The binder covers a patch on a Streptomyces GCN5-related N-acetyltransferase where a helix presents valine and isoleucine side chains among several arginines. Beside this partly greasy, partly basic surface, a strand and its adjoining loop carry glutamates. The binder is a 115-residue nanobody, and numbering runs sequentially along each chain, without an antibody scheme. All structures and outcomes here are computed, not measured, so real binding may differ.

Target sequence: MIGGMANSPISAPTPRAASVATERLLLRPVRQADVPAITRLWTDPQVRHHLGGPVAEQVVRIRQRRVVGAPGVHAVVRAADGVLLGIVTVEPEAREGETEVSYQFLPEHWGHGYAREAVAAVVEATLAGTPSVVALTQEANHRSRRLLEAVGMTHVSSFVEYDAHQVLYRRSR

Starting nanobody: QLQLVESGGGLVQAGGSMRLSCAASRNIEDDLVGWHRQAPGKQRELVAKILQTPTSYADSVKGRFTISRDNTKNTVYLQMNSLKVEDTAVYYCAALDLLIAQTYWGQGTQVTVSS

Computed backbone of the complex, before any changes:
């Protein structure tokens, strides 16, 4: 559980009331109707493979109560048909004073560049209001590492946290 | 944002008791709250954790320390009994927001156990 997935902030510089649109996506506050799909992000073994495994049931129930409208938690929705693809989370001052971004996408939506498109937009919006942004992922999570590099983030440190080898990425304004 | 303020530290004789408090700026009922300590020259170590009920204690304090909470006051306590000189440390409160996986820390309170 404390393996860091939704290891992301609330009270983000991308406030809940503001929506972000990209070529194909709308990033908006989480709504009640999103909760079943978002719960799959916490329980699906494919999604959780590099996040410490499925989230414990007690924690899932807590998250279900808290995720609707949570500051800094963005539902990522495909604009063409309204389907929820994943979440991107922004946490101000999450890691030694720096804003941290994280993301999770449903496996049926991988391979279309959605996560890269969403994360790129959030990083740009975040850097408009803060001097840097960081992201944490497991060393072995090569898909995530490639995505972070593709959105202009650079590997800056490595350490053990959450019982796994982690790598920290940063992008500065 | 979550602010945590520890209190209750000070000087106590070995064998004595002391209660630390961690007051939170918001409801922390759903947070995983822990007490950590850092003795001079040592790394910070986990002492006790509580979610709804206590979830773990360090072996060195088991049976002597009790973590508890009062959600009406947004406060978590560490009751320390049978104190030993080796319990001397700065004690820190930490709260993990389980939705976003962010940990918030207090400033610490000094506990000094004299023989």
């Amino acid at each position: 559980m404390i393996g860091g997935m939704a290891n992301s902030p609330i009270s983000a510089p991308t406030p809940r009331a503001a929506s972000v649109a990209t070529e194909r996506l709308l990033l908006r506050p989480v709504r009640q109707a999103d909760v079943p799909a978002i719960t799959r992000l916490w329980t699906d073994p494919q999604v959780r493979h590099h996040l410490g495994g499925p989230v414990a049931e007690q924690v899932v129930r807590i998250r279900q109560r808290r995720v609707v409208g949570a500051p800094g938690v963005h539902a990522v929705v495909r604009a063409a048909d309204g389907v929820l693809l994943g979440i991107v989370t922004v946490e101000p001052e999450a890691r030694e004073g720096e804003t941290e971004v994280s993301y999770q996408f449903l496996p049926e939506h991988w391979g279309h560049g959605y996560a890269r498109e969403a994360v790129a937009a959030v990083v740009e919006a975040t850097l408009a209001g803060t001097p840097s942004v960081v992201a944490l992922t497991q060393e072995a999570n090569h898909r995530s590492r490639r995505l972070l590099e593709a959105v202009g983030m650079t590997h800056v440190s490595s350490f053990v946290e959450y019982d796994a080898h982690q790598v920290l990425y940063r992008r500065s304004r | 944002q979550l602010q945590l303020v520890e209190s209750g530290g000070g000087l106590v004789q070995a064998g004595g008791s002391m209660r630390l408090s961690c007051a939170a700026s918001r409801n922390i009922e759903d947070d995983l709250v822990g007490w950590h300590r850092q003795a001079p020259g040592k790394q910070r170590e986990l002492v006790a954790k509580i979610l709804q009920t206590p979830t773990s204690y360090a072996d060195s304090v088991k049976g002597r320390f009790t973590i508890s909470r009062d959600n009406t006051k947004n406060t978590v306590y560490l009751q320390m009994n049978s104190l030993k000189v080796e319990d001397t440390a700065v004690y820190y409160c930490a709260a993990l927001d389980l939705l976003i996986a962010q940990t918030y820390w207090g400033q610490g309170t000094q506990v000094t156990v004299s023989s």

In the starting model, the nanobody's CDR1 and CDR2 loops meet the helix, while CDR3 stretches from the helix to the target's Glu91 and Ala94. Each variant is built on the working design, the best one so far, and compared with it.

## Variant 1: position 101

With p.Ala101Met in CDR3, predicted affinity rises. The alanine only grazes the target's Tyr162, whereas the longer, flexible methionine also brushes the target's Arg63. It may fill a little space at the rim, though such light contacts do not really explain the gain. Met101 enters the working design.

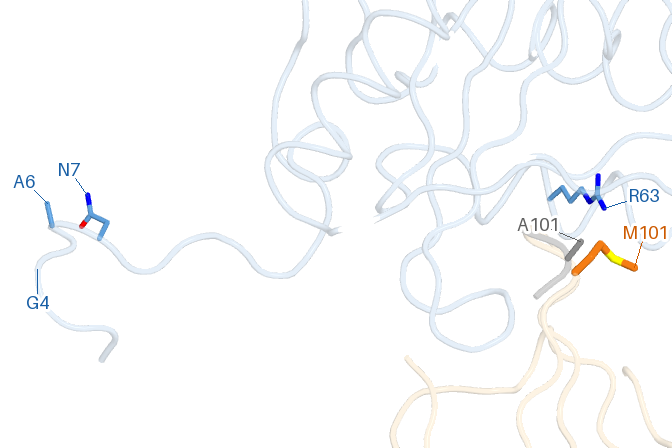
The p.Ala101Met replacement, with the old side chain in gray, the new one in orange, and target residues Gly4, Ala6, Asn7 and Arg63 in blue. Each close-up shows one of several predicted models, with close polar atoms joined by dashes; only those that persist from model to model count as bonds in the text.

## Variant 2: position 99

The CDR3 replacement p.Leu99Gly is predicted to be strongly deleterious. Leucine nestles against Arg63, Arg66 and Val67 of the target helix, where the hydrocarbon stems of the arginines can serve as nonpolar walls. With glycine, the nanobody cannot be placed reliably, probably because this packing is gone and the loop is floppier. Leu99 stays.

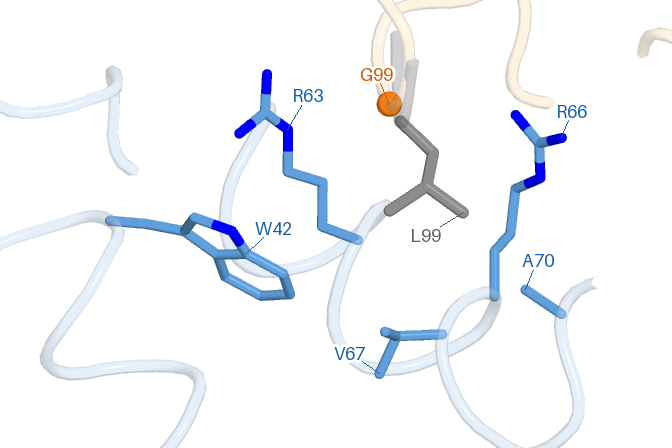
The p.Leu99Gly variant laid onto the working design's pose, near target Trp42, Arg63, Arg66 and Val67.

## Variant 3: positions 98 and 102

When p.Leu98Val and p.Gln102Lys are made together in CDR3, the modelled interaction gets stronger. Valine keeps the leucine's contact with target Val59 and the backbone hydrogen bond to Arg63, and also meets Ile62 on the same helix. At binder position 102, glutamine rests against target Ala94. Lysine instead lies along the target's Glu91, forms a salt bridge with it and donates a hydrogen bond to the backbone of neighbouring Pro92.

A close approach between like charges, binder Arg26 and target Arg66, also disappears. Both replacements make chemical sense, but this variant alone cannot divide the credit. Both are carried forward.

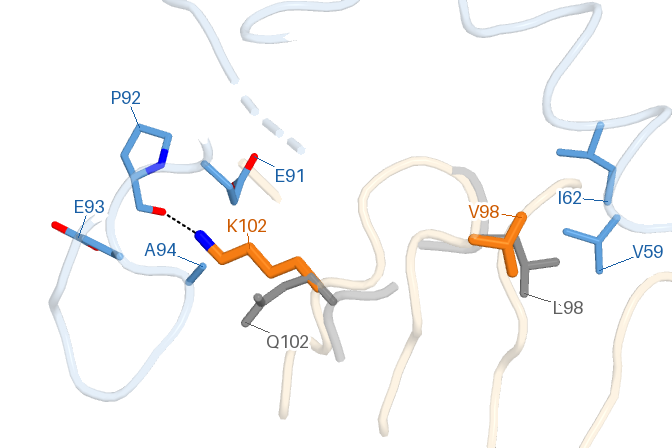
The p.Leu98Val and p.Gln102Lys replacements with target Val59, Ile62 and Glu91 through Ala94.

## Variant 4: position 99

Predicted affinity falls sharply with p.Leu99Glu. An acid might seem a good partner for the target's Arg63 and Arg66, but the model finds no dependable arrangement for this complex. The likely reading is that the leucine's site, which includes target Val67, needs nonpolar bulk and cannot repay the cost of stripping water from a carboxylate. The working design is unchanged.

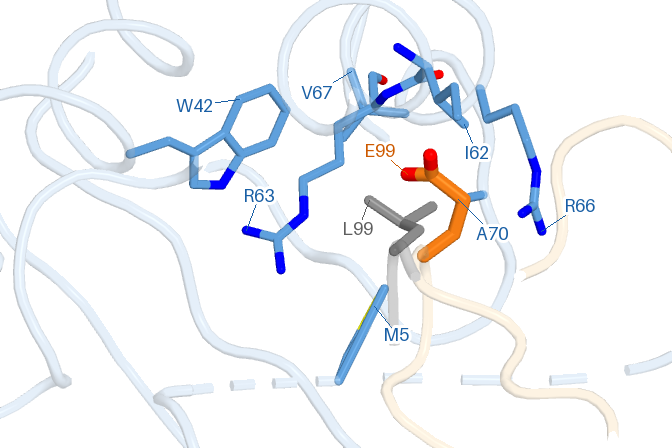
The p.Leu99Glu variant superimposed on the working design's pose, with target Trp42, Ile62, Arg63, Arg66 and Val67.

## Variant 5: position 102

The modelled interaction gets weaker with p.Lys102Asn. Short and uncharged, asparagine touches the target's Ala94 but gives up the lysine's packing and salt bridge with target Glu91, along with the hydrogen bond to the Pro92 backbone. Reach and positive charge may both matter here, and the lysine is kept.

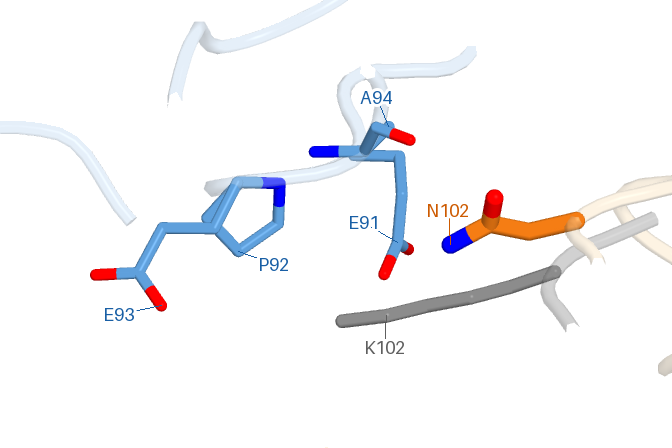
The p.Lys102Asn replacement beside target Glu91, Pro92, Glu93 and Ala94.

## Variant 6: positions 30 and 101

Combining p.Asp30Lys in CDR1 with p.Met101Gln in CDR3 is predicted to be highly deleterious. In the working design, binder Asp30 leans on target Ile62 and Arg66 and forms a salt bridge with Arg65, while binder Met101 merely skims target Arg63. The variant has no trustworthy pose to inspect. Reversing a charge beside arginines is the more plausible cause, although the replacements are not separated here. Neither is adopted.

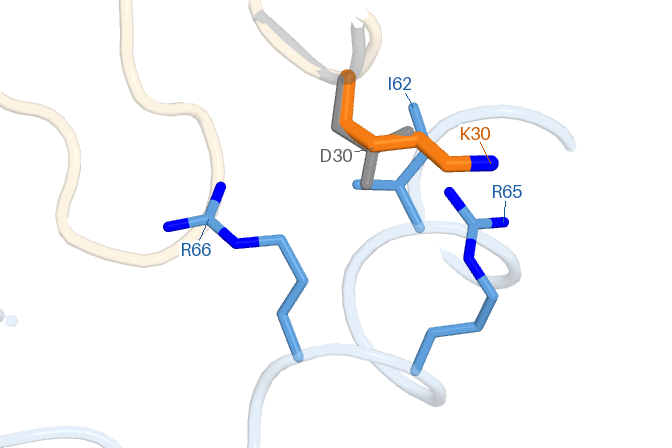
The p.Asp30Lys replacement laid onto the working design's pose, facing target Ile62, Arg65 and Arg66.

## Variant 7: position 31

With p.Asp31Lys in CDR1, predicted affinity falls. The aspartate's salt bridge to target Arg66 gives way to a positive charge close to that arginine, which presumably repels it. The disturbance spreads: binder Asp30 loses its contacts with target Ile62 and Arg65, and binder Lys102 fits less closely against target Glu91. Asp31 remains.

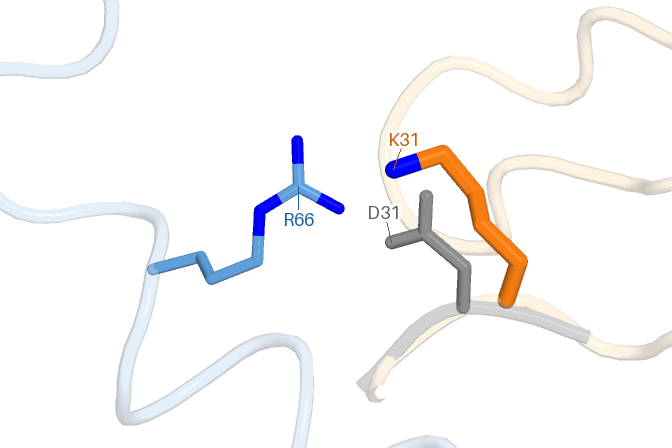
The p.Asp31Lys replacement next to target Arg66.

## Variant 8: position 30

On its own, p.Asp30Gln makes the modelled interaction much weaker. Glutamine still sits against the target's Ile62 and Arg66, but the salt bridge to its Arg65 is missing. Since the packing survives, the comparison suggests that the negative charge supplies much of this position's value. The working design keeps Asp30.

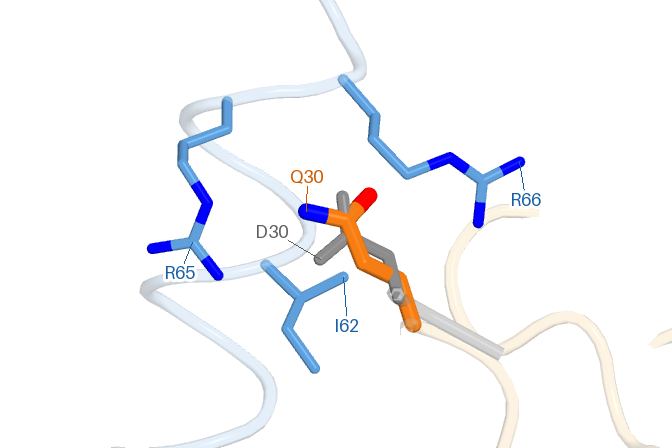
The p.Asp30Gln replacement among target Ile62, Arg65 and Arg66.

## Variant 9: positions 51 and 98

Pairing p.Leu51Asp in CDR2 with the reversion p.Val98Leu lowers predicted affinity. Binder Leu51 covers target Gln58 and Ile62, whereas aspartate makes no lasting contact. Leucine at binder position 98 retains target Val59 and the backbone bond to Arg63 but loses Ile62, so both replacements withdraw nonpolar cover from the same isoleucine.

Elsewhere, binder Lys102 lets go of target Glu91 and Pro92, binder Tyr104 gains a hydrogen bond to Glu91, and binder Arg26 again nears target Arg66. The loss cannot be assigned to either replacement alone, and both are dropped.

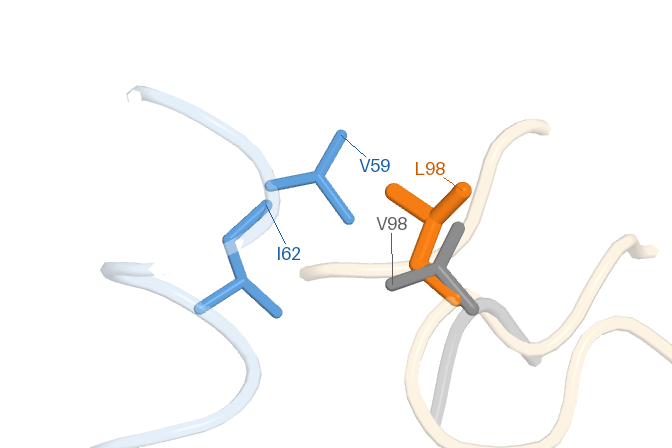
The p.Val98Leu replacement against target Val59 and Ile62.

## Variant 10: positions 30 and 101

Together, p.Asp30Glu and p.Met101Leu are predicted to be deleterious. Glutamate preserves the salt bridge to target Arg65 and the packing against Ile62 and Arg66, and leucine brushes target Arg63 just as methionine does. The contacts therefore leave the result unexplained. The longer acid or the branched leucine could fit less comfortably, and neither is retained.

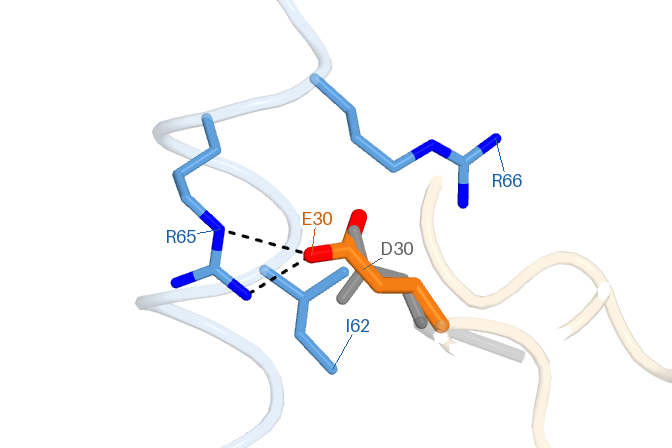
The p.Asp30Glu replacement with target Ile62, Arg65 and Arg66.

## Variant 11: position 98

The modelled interaction gets far weaker with p.Val98Asp. Valine lies against the target's Val59 and Ile62, and with aspartate the prediction no longer settles on a binding mode. The side chains are similar in size, which points to the cost of pressing a charge onto a hydrophobic spot, even with arginines nearby. Val98 stays.

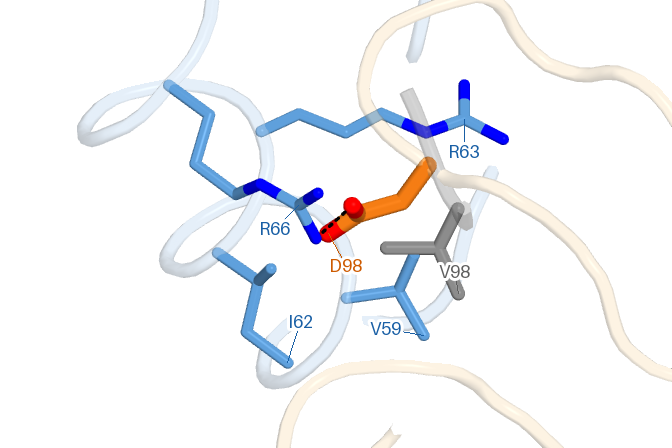
The p.Val98Asp replacement near target Val59, Ile62, Arg63 and Arg66.

## Variant 12: position 102

Predicted affinity falls with the reversion p.Lys102Gln. The nanobody shifts, and glutamine returns to target Ala94 without the lysine's links to Glu91 and the Pro92 backbone. This isolates one half of variant 3, showing that lysine is favored when Val98 is present. As glutamine and the shorter asparagine both lose to it, charge is probably central. Lys102 is retained.

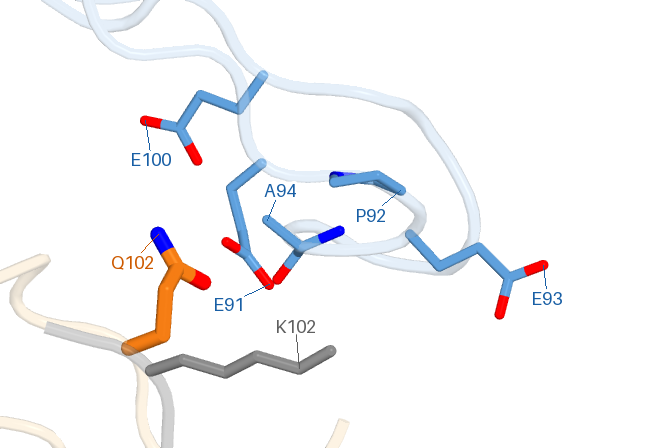
The p.Lys102Gln replacement with target Glu91 through Ala94 and Glu100.

## Variant 13: positions 97 and 100

The CDR3 pair p.Asp97Tyr and p.Ile100Val is predicted to be severely deleterious. Tyrosine trades the aspartate's salt bridge with target Arg66 for a glancing touch. Valine keeps the isoleucine's contact with target Glu91 and adds Thr89, while the nanobody moves and its Lys102 meets target Ala94. The lost charge pair is the likeliest cause, though it is not tested alone. Neither replacement goes forward.

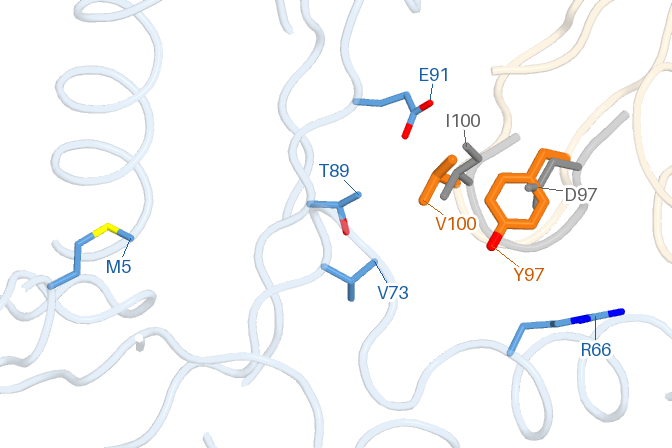
The p.Asp97Tyr and p.Ile100Val replacements with target Arg66, Val73, Thr89 and Glu91.

## Variant 14: position 54

The CDR2 replacement p.Pro54Asp is predicted to be beneficial. Proline has no persistent contact with the target, and aspartate only grazes its Gln58. Nearby, however, binder Gln52 now settles against target Ile62, so the gain may be indirect, with removal of the rigid proline letting the loop adjust. An extra negative charge may also suit the basic helix. The gain comes despite binder Arg26 again approaching target Arg66, and Asp54 joins the working design.

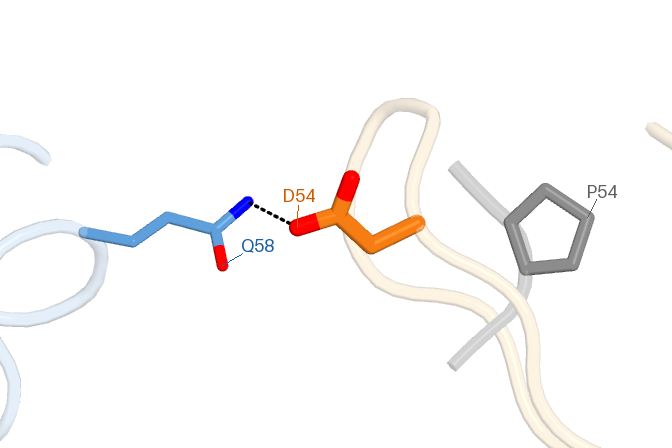
The p.Pro54Asp replacement beside target Gln58.

## Variant 15: positions 98 and 104

With p.Val98Ser and p.Tyr104Ile in CDR3, predicted affinity falls steeply. The valine covers target Val59 and Ile62, whereas the tyrosine makes only slight contact with target Glu91. The variant's placement is too uncertain to show new contacts. A small polar residue at position 98 would fit the pattern seen with aspartate, but losing the tyrosine may contribute too. Both replacements are set aside.

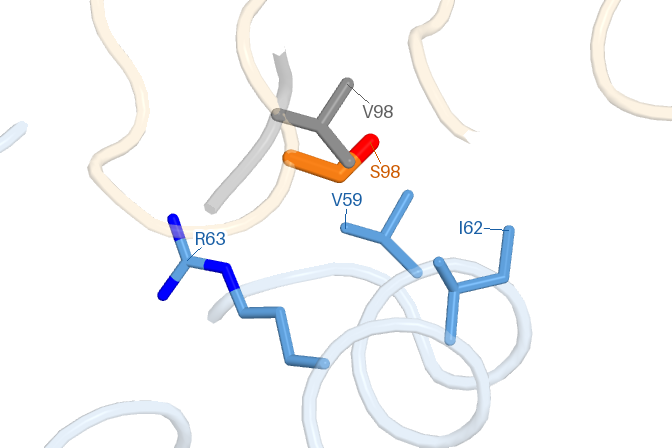
The p.Val98Ser replacement with target Val59, Ile62 and Arg63.

## Variant 16: position 51

The single replacement p.Leu51Gln leaves the modelled interaction much weaker. Where leucine fits against target Gln58 and Ile62, glutamine scarcely reaches the isoleucine. The adjacent binder Gln52 also loses its hydrogen bond to Gln58 and its packing against Ile62. As variant 9 hints, a nonpolar side chain here appears to seat CDR2 on the helix. Leu51 is kept.

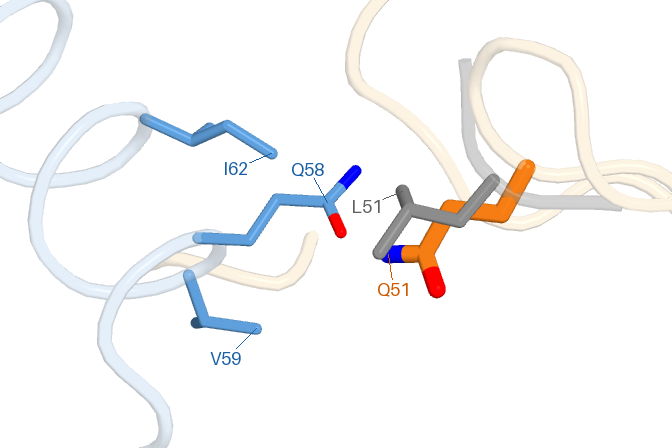
The p.Leu51Gln replacement facing target Gln58, Val59 and Ile62.

## Variant 17: position 99

Predicted affinity drops a long way with p.Leu99Tyr. The leucine's fit among target Arg63, Arg66 and Val67 gives way to a complex that cannot be modelled with confidence. Tyrosine is probably too large or too flat for the site. Taken with glycine and glutamate, this suggests that shape matters alongside nonpolar character, and Leu99 stays.

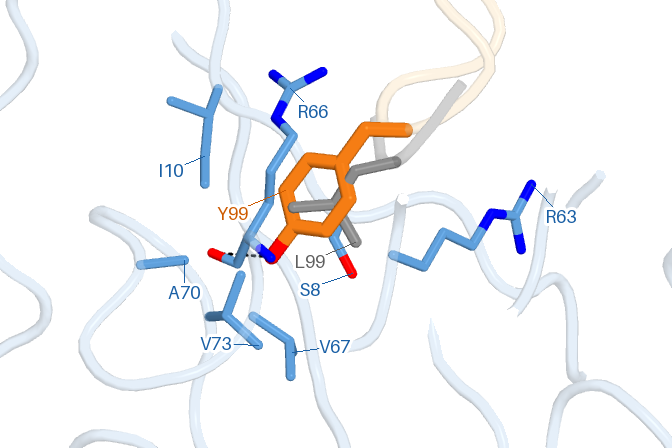
The p.Leu99Tyr variant overlaid on the working design's pose, near target Arg63, Arg66, Val67, Ala70 and Val73.

## The resulting design

The best design overall is variant 14, which carries p.Pro54Asp, p.Leu98Val, p.Ala101Met and p.Gln102Lys. Its modelled interaction is much stronger than that of the starting nanobody.

Final sequence: QLQLVESGGGLVQAGGSMRLSCAASRNIEDDLVGWHRQAPGKQRELVAKILQTDTSYADSVKGRFTISRDNTKNTVYLQMNSLKVEDTAVYYCAALDVLIMKTYWGQGTQVTVSS

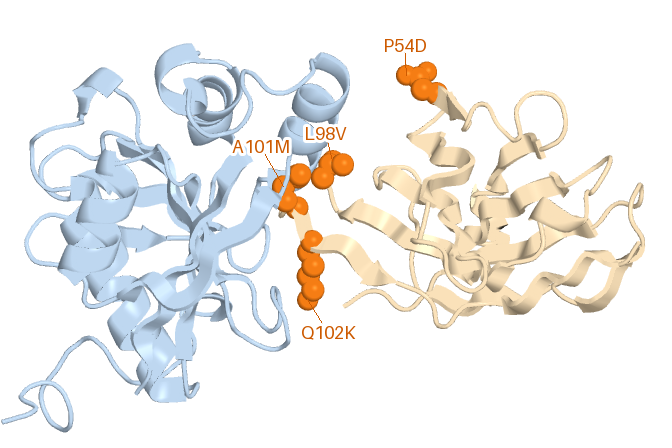
The whole final complex, with the target in pale blue, the binder in pale orange and the side chains that differ from the start as orange spheres.

## What this target wants from a binder

The predictions favor aliphatic side chains against the target helix: binder Leu99 among target Arg63, Arg66 and Val67, binder Val98 over target Val59 and Ile62, and binder Leu51 over target Gln58 and Ile62, supported by its neighbour Gln52. Leucine also fits at position 98, and valine's advantage over it is never isolated.

Around that core, they favor complementary charges. Binder Asp30 pairs with target Arg65, and binder Asp31 and Asp97 with target Arg66. On the acidic side, binder Lys102 pairs with target Glu91 and bonds to the adjoining loop backbone, with binder Ile100 alongside. At the nanobody's rim, Met101 and Asp54 are predicted to help despite little direct contact.

The models argue against polar or charged residues at binder positions 51 and 98, a much smaller, aromatic or acidic residue at 99, loss of the acids facing the arginines, and a neutral amide at 102. Although the helix is basic, acids are favored only where they can meet arginine tips or stay at the edge, leaving the nonpolar contacts intact.